# Substitutions in an antibody Fv against a phosphopantetheine-binding protein

The target is a phosphopantetheine-binding protein from Pseudomonadota: MTHDEVELSPLVAEIKNLLKENDVRLSDNFIELGGNSLLAMAIVEKLQRCNGIKIDLAQLLSKQIGEVKLSFFKQLDAE

The starting binder is an antibody Fv: VH: EVQLQESGPSLVKPSQTLSLTCSVTGDSSNIEVWSWIRKFPGNKLEYMGYILKSGSAGYHPSLKSRISITRDTSKNQHYLQLSSVTTEDTATYYCANIPLEYWGEGTLVTVSA VL: DIVLTQSPATLSVTPGDSVSLSCRASQSVLKNLHWYQQKSHESPRLLIKYASTLESGIPSRFSGSGSGTDFTLSINSVETEDFGMYFCQQDLSIPLTFGGGTKLEIK

Predicted structure:
Amino acid sequence: MTHDEVELSPLVAEIKNLLKENDVRLSDNFIELGGNSLLAMAIVEKLQRCNGIKIDLAQLLSKQIGEVKLSFFKQLDAE
Amino acid sequence: EVQLQESGPSLVKPSQTLSLTCSVTGDSSNIEVWSWIRKFPGNKLEYMGYILKSGSAGYHPSLKSRISITRDTSKNQHYLQLSSVTTEDTATYYCANIPLEYWGEGTLVTVSA
Amino acid sequence: DIVLTQSPATLSVTPGDSVSLSCRASQSVLKNLHWYQQKSHESPRLLIKYASTLESGIPSRFSGSGSGTDFTLSINSVETEDFGMYFCQQDLSIPLTFGGGTKLEIK
């Protein structure tokens, strides 16, 4: 698995779960798959809380899933 | 399949707090966002706000000063509180998931002296 | 807030007629526009999601079209069970908003 594929796995998994969609590709857009603003907000919150991953909400709404930038949320950077 | 049912008083006096419960049955494990919606006389629908599984809630700006949405995960229930009600808050209140696929049956709340 | 304007407010028809209901958004909602039916004494029922996708279990006489700001719900050959209120709803922008509704009634 490449570095990008490993780091994107929690995002893809959560998108599959929320949209009840088994076929989620890195070239897909979350909104075009059937997402909406509230589901996007739920994904961002859950990934930060459960995985320590920070995602820009606007990118999730506008970009291809594989182009969404993920940052690590470190304990020292939590605040 | 998921079933939702609203409950609470059908008559509330002006200036009081309207309190409603949404009870959820069935398999709701994949639902991340719960909503409250109301329908006014004249068929106008208003999205009131939401609550996430984490307990984080958000509200329509026009209601922000007097609305609270909370949950009790052990009871699989979500709650709406709307304070300082007036007759303009008379409506049928619904709970629903996001996306708005599953709706409760709705409960009419009348605000009257 | 994104305002959704539905027209006409009321549409009186005879069963068997074909009709179109309009929903216009004050700014683009892309394809994040959904259609609901609400009959008397019932909860809203999702008909069309994402402008044009028919919800499972909804009759094929219902269809939706449009993107951006202009959307249409079409009912081909209205049946007696179709009378009631129809609402559009957007979920691209918070707060989520509904249109004012179109009442489909028997002539």

The site is mostly helical. It has a hydrophobic patch around target Leu38, Leu39, Met41 and Ala42, a charged region containing Glu45, Lys46 and Arg49, and a loop from Gly34 to Asn36. Initially, the heavy chain covers the charged region, the light chain meets the loop, and they share the patch.

All structures and binding effects here are computed predictions, not measurements. Numbering is sequential along each chain; binder residues are marked heavy or light, and unmarked residues belong to the target. Each variant is made from, and compared with, the parent sequence, meaning the best design so far.

## Heavy E32F/Y50H/P99K/Y102N

Is the Fv predicted to be a worse binder after heavy E32F/Y50H/P99K/Y102N? No, it binds about the same, and the parent sequence stays.

In CDR-H1, heavy Phe32 gives up a salt bridge to Lys46, but escapes the like charge of Glu14 and rests against Asn17 and Leu18. Heavy His50 keeps the tyrosine's contacts with Leu38 and Met41. In CDR-H3, heavy Lys99 hydrogen-bonds to the Gly34 backbone and meets Leu39, while heavy Asn102 has no lasting contact. Gains and losses may cancel.

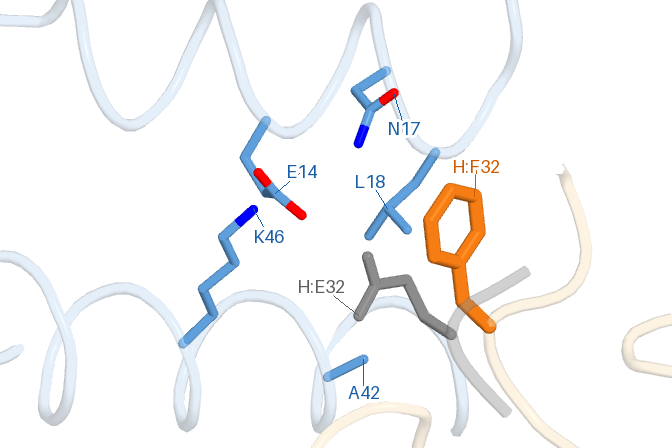
Heavy E32F near target Glu14, Asn17, Leu18 and Lys46, with the old side chain gray, the new one orange and target residues blue. Here and below, any dashes link polar atoms that lie close in one sampled model; only those that persist from model to model count as bonds in the text.

## Heavy S54F and light N32D/L92R/S93N

If heavy S54F and light N32D/L92R/S93N were the only differences, would predicted binding remain the same? No, it would decrease, so these are dropped.

In the parent sequence, heavy Ser54 hydrogen-bonds to Glu45, light Asn32 bonds to the Gly35 backbone, light Leu92 lies against Ile31, and light Ser93 grazes Ser37. The variant has no reliable modeled placement, and the loss cannot be assigned to any single substitution.

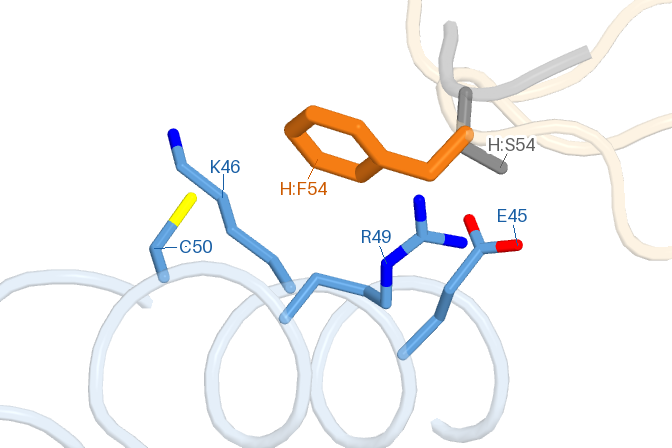
Heavy S54F with target Glu45, Lys46, Arg49 and Cys50.

## Light I94G

What happens to predicted binding if we go with light I94G? It gets weaker, and the isoleucine stays.

Light Ile94, in CDR-L3, nestles against Ser37, Leu38 and Met41. Glycine removes that hydrophobic side chain and makes the loop more flexible. Either could explain the loss, although the variant's position on the target is uncertain.

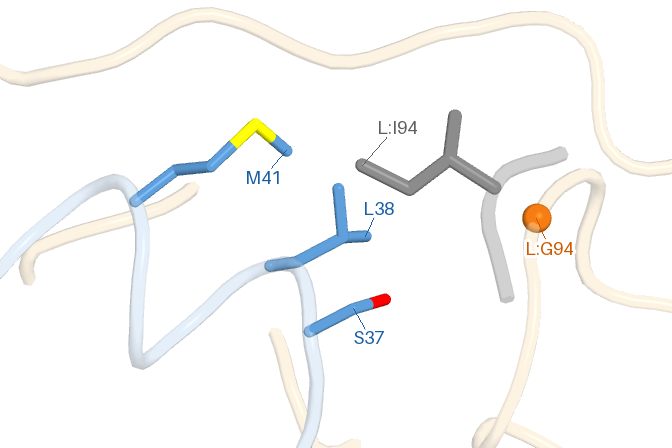
Light I94G with target Ser37, Leu38 and Met41.

## Heavy S54M

With heavy S54M, is the binder predicted to become less sticky toward the target? No, it is about equally sticky, so the parent sequence stands.

In CDR-H2, the serine's hydrogen bond to Glu45 gives way to methionine lying along Glu45 and Arg49, with a backbone hydrogen bond to Arg49. Heavy Ser56 picks up a bond to Glu45. This looks like an even trade, since the carbon stems of charged residues can accommodate a flexible, neutral neighbor.

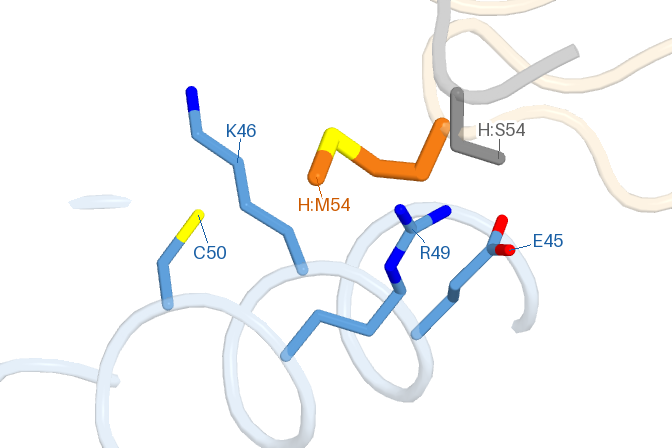
Heavy S54M with target Glu45, Lys46, Arg49 and Cys50.

## Heavy S54R

Is the heavy S54R variant expected to bind more tightly or more loosely than the parent sequence? More loosely, and it is set aside.

Arginine could in principle pair with Glu45, the serine's hydrogen-bond partner, but this position also adjoins Arg49. Repulsion there is a plausible cause, with no dependable bound structure to confirm it.

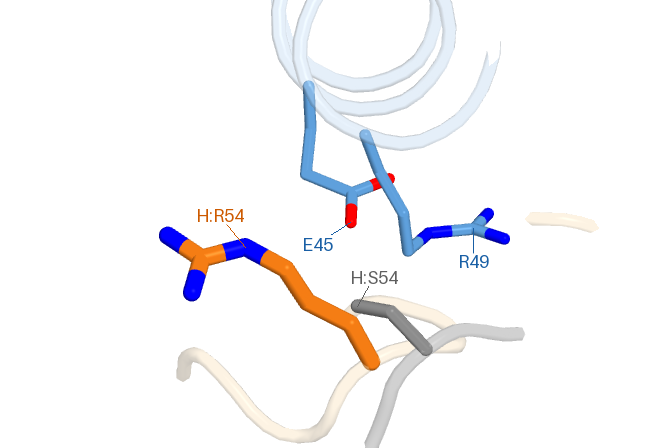
Heavy S54R with target Glu45 and Arg49.

## Light L92T

Does light L92T make this a worse binder in the prediction? Yes, it binds worse, so the leucine is kept.

Light Leu92 makes a hydrophobic contact from CDR-L3 to Ile31. Threonine is shorter and more polar and may not cover that surface, though the modeled complex is too uncertain to tell.

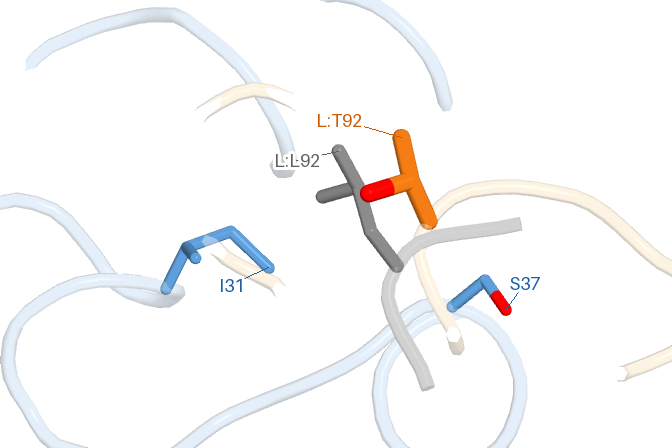
Light L92T with target Ile31 and Ser37.

## Heavy E32D

If heavy E32D were the only difference, would computed binding hold steady? No, it would decrease, and the glutamate remains.

Heavy Glu32 reaches Lys46 and touches Leu18. Aspartate keeps the negative charge, unwelcome near Glu14, but is a carbon shorter. It may therefore keep the repulsion while losing the useful contacts, without the broad surface phenylalanine offered. No clear binding geometry emerges to test this.

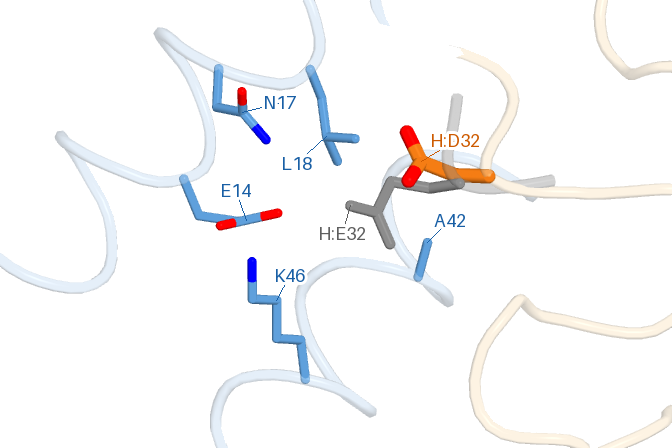
Heavy E32D with target Glu14, Asn17, Leu18 and Lys46.

## Heavy Y102F

What does heavy Y102F do to predicted binding? Very little, and the parent sequence is retained.

Heavy Tyr102 only brushes Lys20, and phenylalanine makes no consistent target contact, although heavy Asn30 now touches Lys20. The hydroxyl apparently contributes little at this edge of the interface.

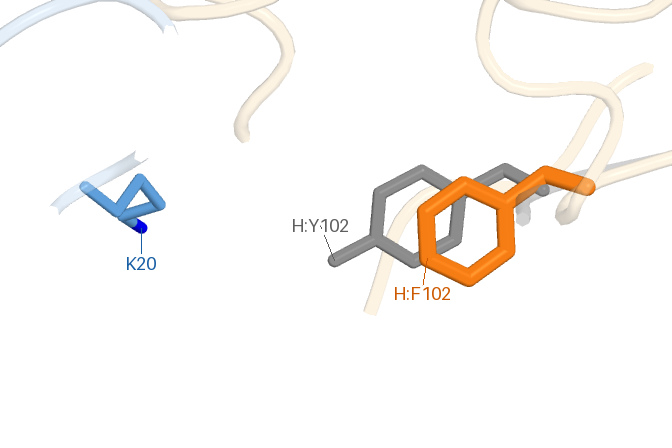
Heavy Y102F with target Lys20.

## Light D91F

With light D91F, does the modeled binder become less sticky? No, it becomes stickier, and this variant is the new parent sequence.

Light Asp91, in CDR-L3, hydrogen-bonds to Asn36 and Ser37. Phenylalanine loses the Ser37 bonds, makes a backbone hydrogen bond to Asn36 and brings its ring against the hydrophobic Leu39. The Fv also shifts on the target: heavy Glu32 gains a salt bridge to Arg49, heavy Lys53 comes near that same positive charge, and heavy Ile98 leaves Leu39. The gain may owe as much to this repositioning as to the ring.

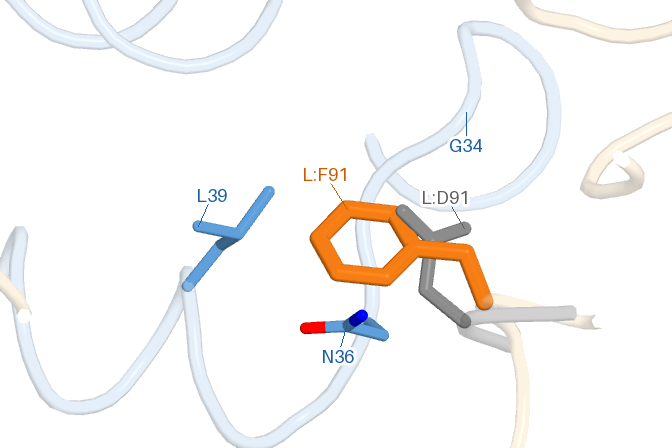
Light D91F with target Gly34, Asn36 and Leu39, the old binder laid onto the new pose.

## Light N32S

Should the light N32S variant bind more tightly or more loosely than the parent sequence? More loosely, by prediction, so it goes no further.

From CDR-L1, light Asn32 now hydrogen-bonds to the backbone of Gly34 and Gly35. Serine merely skims Gly34. Glycines leave their backbone accessible, but serine seems too short to take advantage.

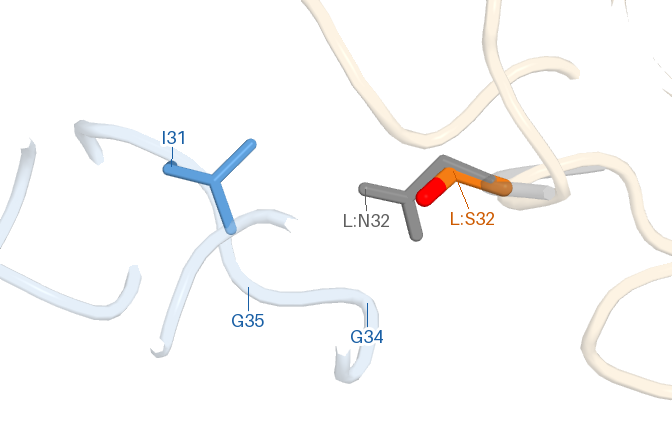
Light N32S with target Ile31, Gly34 and Gly35.

## Heavy S54D

Is the Fv a worse binder after heavy S54D? Yes, it is predicted to bind far worse, and the substitution is discarded.

Aspartate replaces a hydrogen-bond donor to Glu45 with a negative charge, and the complex can no longer be modeled with confidence. Together with the arginine result, this suggests that either charge meets a repelling neighbor here, Glu45 or Arg49.

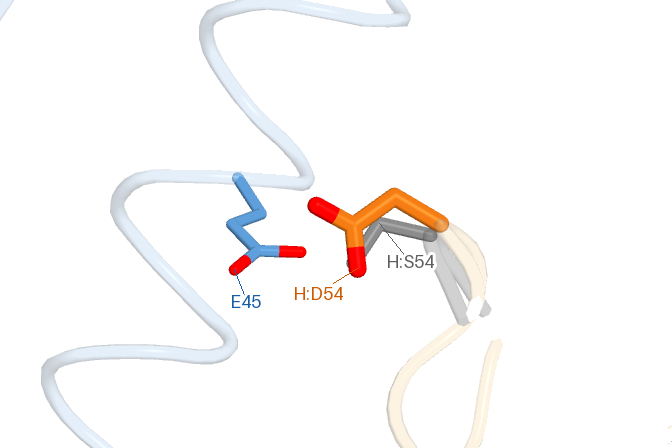
Heavy S54D with target Glu45, the variant laid onto the earlier design's pose.

## Heavy E32R

If heavy E32R were the only change, would predicted binding stay level? No, it would fall sharply, so the parent sequence is unchanged.

Heavy Glu32 now forms salt bridges with Lys46 and Arg49. Reversing its charge probably turns those attractions into repulsions, outweighing any relief near Glu14. Where this variant would sit is unresolved.

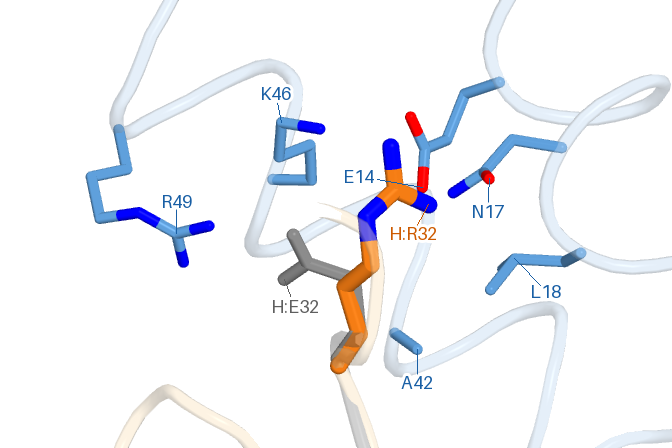
Heavy E32R with target Glu14, Leu18, Lys46 and Arg49, the variant laid onto the earlier design's pose.

## Heavy Y50L and light L30F

What happens to computed binding with heavy Y50L and light L30F? It gets much weaker, and neither is kept.

Heavy Tyr50, in CDR-H2, leans on Leu38, and light Leu30, in CDR-L1, on Ile31. Both replacements are hydrophobic but differently shaped, and the variant finds no convincing fit. This pair alone cannot show which is responsible.

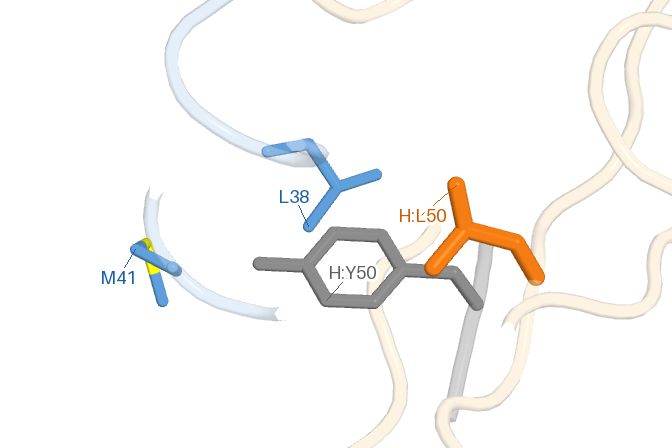
Heavy Y50L with target Leu38 and Met41.

## Light N32H

Is the binder expected to become less sticky with light N32H? No, it becomes stickier, and this variant takes over as the parent sequence.

Histidine keeps the asparagine's hydrogen bond to the Gly35 backbone, trades the one to Gly34 for one to Ile31, and lies against Ile31 and Gly34. Light Tyr50 takes up bonding to Gly34, while heavy Glu101 loses a salt bridge to Lys20. The ring appears to suit this loop by combining polar atoms with more reach and surface than serine or asparagine.

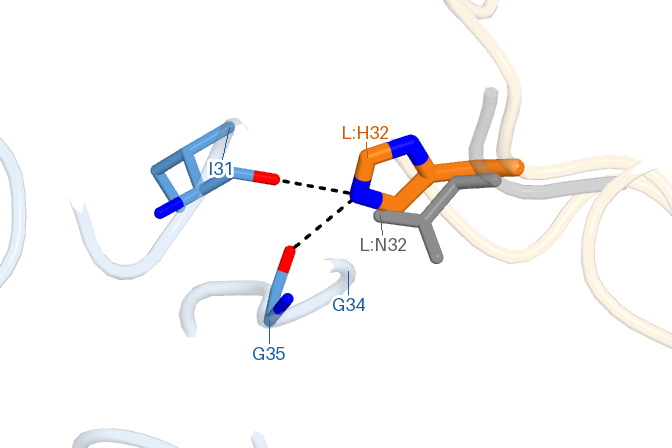
Light N32H with target Ile31, Gly34 and Gly35.

## Heavy S54M and light L96F

Is a variant with heavy S54M and light L96F predicted to bind more tightly or more loosely? More tightly, and both enter the parent sequence.

Heavy Met54 again lies along Glu45 and Arg49, now with a backbone hydrogen bond to Glu45. In CDR-L3, light Leu96 has only a glancing contact with Asn36, whereas the larger phenylalanine presses against Asn36 and Leu38. Heavy S54M alone changed little earlier, which hints at a role for the ring, but that was a different background and light L96F is not tested alone.

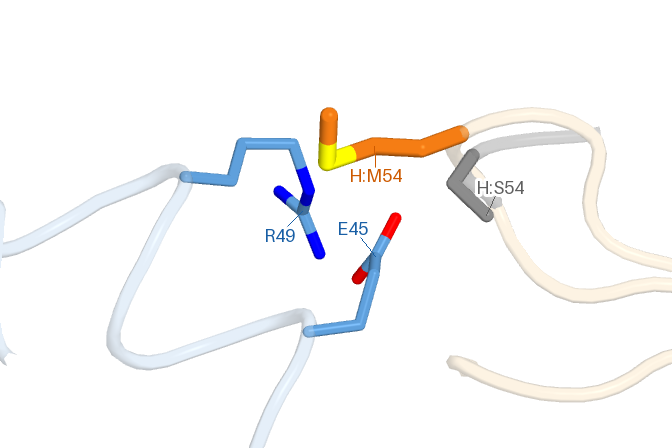
Heavy S54M with target Glu45 and Arg49.

## Heavy Y50L

Does heavy Y50L on its own give a worse binder? Yes, predicted binding is far worse, and the tyrosine is retained.

Leucine still touches Leu38. Light Phe96 loses contact with Asn36, and heavy Glu101 regains its salt bridge to Lys20. These small changes do not explain so large a drop.

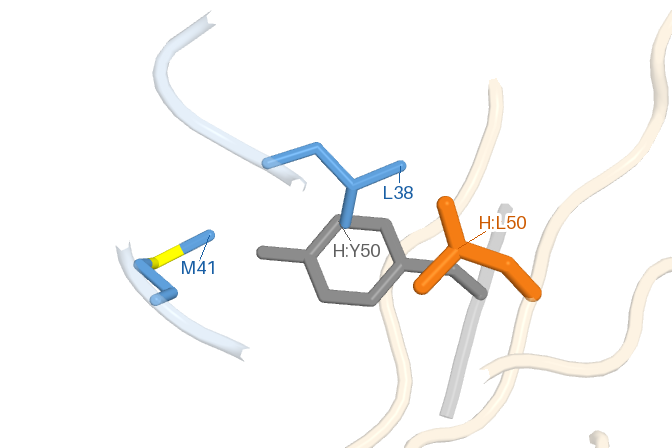
Heavy Y50L with target Leu38 and Met41.

## Heavy K53M

If heavy K53M were the only difference, would predicted binding remain the same? Yes, roughly, so it is not adopted.

In CDR-H2, methionine removes the lysine's positive charge beside Arg49, keeps the contact with that residue and adds a backbone hydrogen bond to Glu45. Heavy Leu52 loses touch with Glu45, perhaps offsetting the benefit.

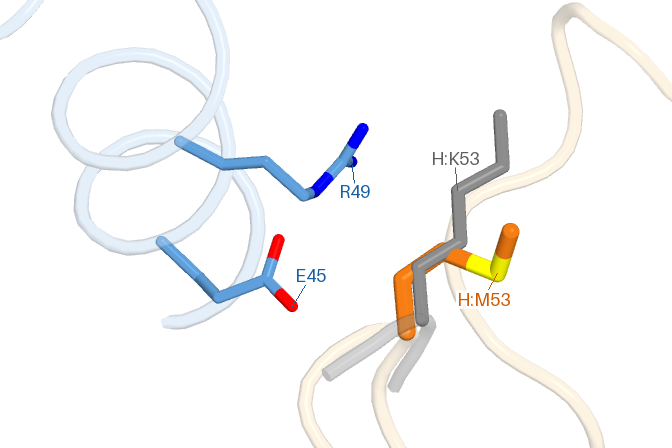
Heavy K53M with target Glu45 and Arg49.

## Heavy Y50N/K53M/I98V and light F91D

What happens to predicted binding if we go with heavy Y50N/K53M/I98V and light F91D? It improves, and all are carried forward.

Heavy Asn50 and Val98, though smaller than the residues they replace, still touch Leu38. Heavy Met53 again removes the like charge near Arg49 and bonds to Glu45 through the backbone. Light position 91 returns to aspartate, keeping the backbone hydrogen bond to Asn36 but losing the ring's packing against Asn36 and Leu39. Heavy Pro99 now meets Leu39, and heavy Asn30 engages Asn17.

Heavy K53M alone made little difference and the others are not isolated, so the credit belongs to the combination. The reversal at light 91 suggests that a residue's value depends on its surroundings.

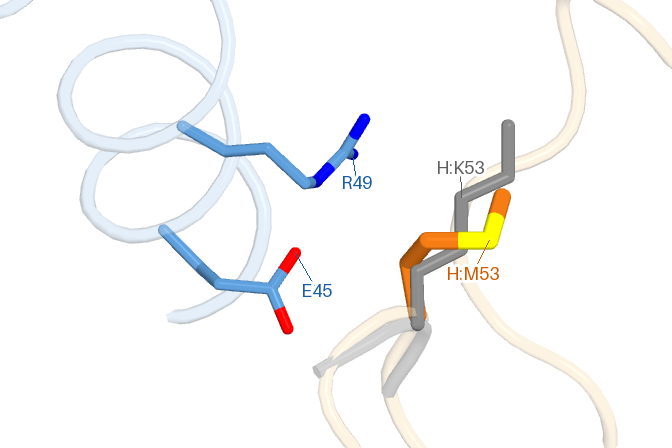
Heavy K53M with target Glu45 and Arg49.

## The resulting design

The best design overall is: VH: EVQLQESGPSLVKPSQTLSLTCSVTGDSSNIEVWSWIRKFPGNKLEYMGNILMMGSAGYHPSLKSRISITRDTSKNQHYLQLSSVTTEDTATYYCANVPLEYWGEGTLVTVSA VL: DIVLTQSPATLSVTPGDSVSLSCRASQSVLKHLHWYQQKSHESPRLLIKYASTLESGIPSRFSGSGSGTDFTLSINSVETEDFGMYFCQQDLSIPFTFGGGTKLEIK

It carries heavy Y50N/K53M/S54M/I98V and light N32H/L96F. It is predicted to bind far better than the starting Fv, with a confidently modeled interface.

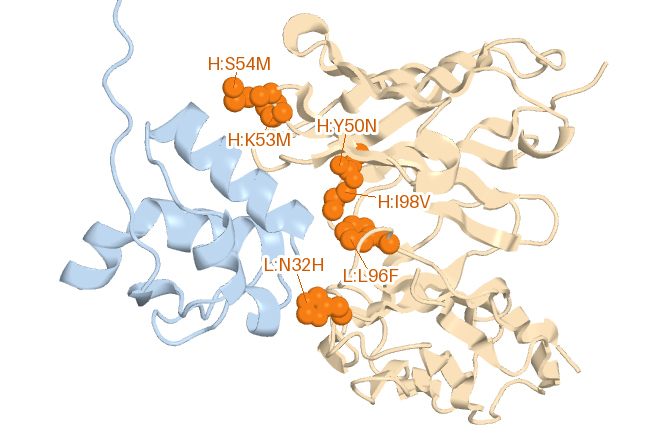
The whole final complex, with the target pale blue, the binder pale orange and side chains that differ from the start as orange spheres.

## What does this target want from a binder?

The predictions favor close, mostly hydrophobic cover of the patch. Heavy Val33, Asn50 and Val98 and light Phe96 surround Leu38, heavy Pro99 meets Leu39, and heavy Leu52 covers Met41 and Ala42. Hydrophobicity alone is not enough: at heavy 50, leucine fares badly, while the more polar tyrosine, histidine and asparagine appear workable, the latter two tested only in combinations.

At the charged region, they favor glutamate at heavy 32, long enough to reach Lys46 and Arg49, and an uncharged residue at heavy 54, such as serine or methionine. Along the target loop, they favor a polar ring at light 32 that can hydrogen-bond to the exposed backbone. Light 91 bonds to Asn36 through the backbone, and its preferred side chain seems to depend on context.

The predictions argue against aspartate or arginine at heavy 32 or 54, leucine at heavy 50 and serine at light 32. They also disfavor trimming light Leu92 or Ile94, although those substitutions were tested only in the starting arrangement and neither residue is among the final design's main contacts.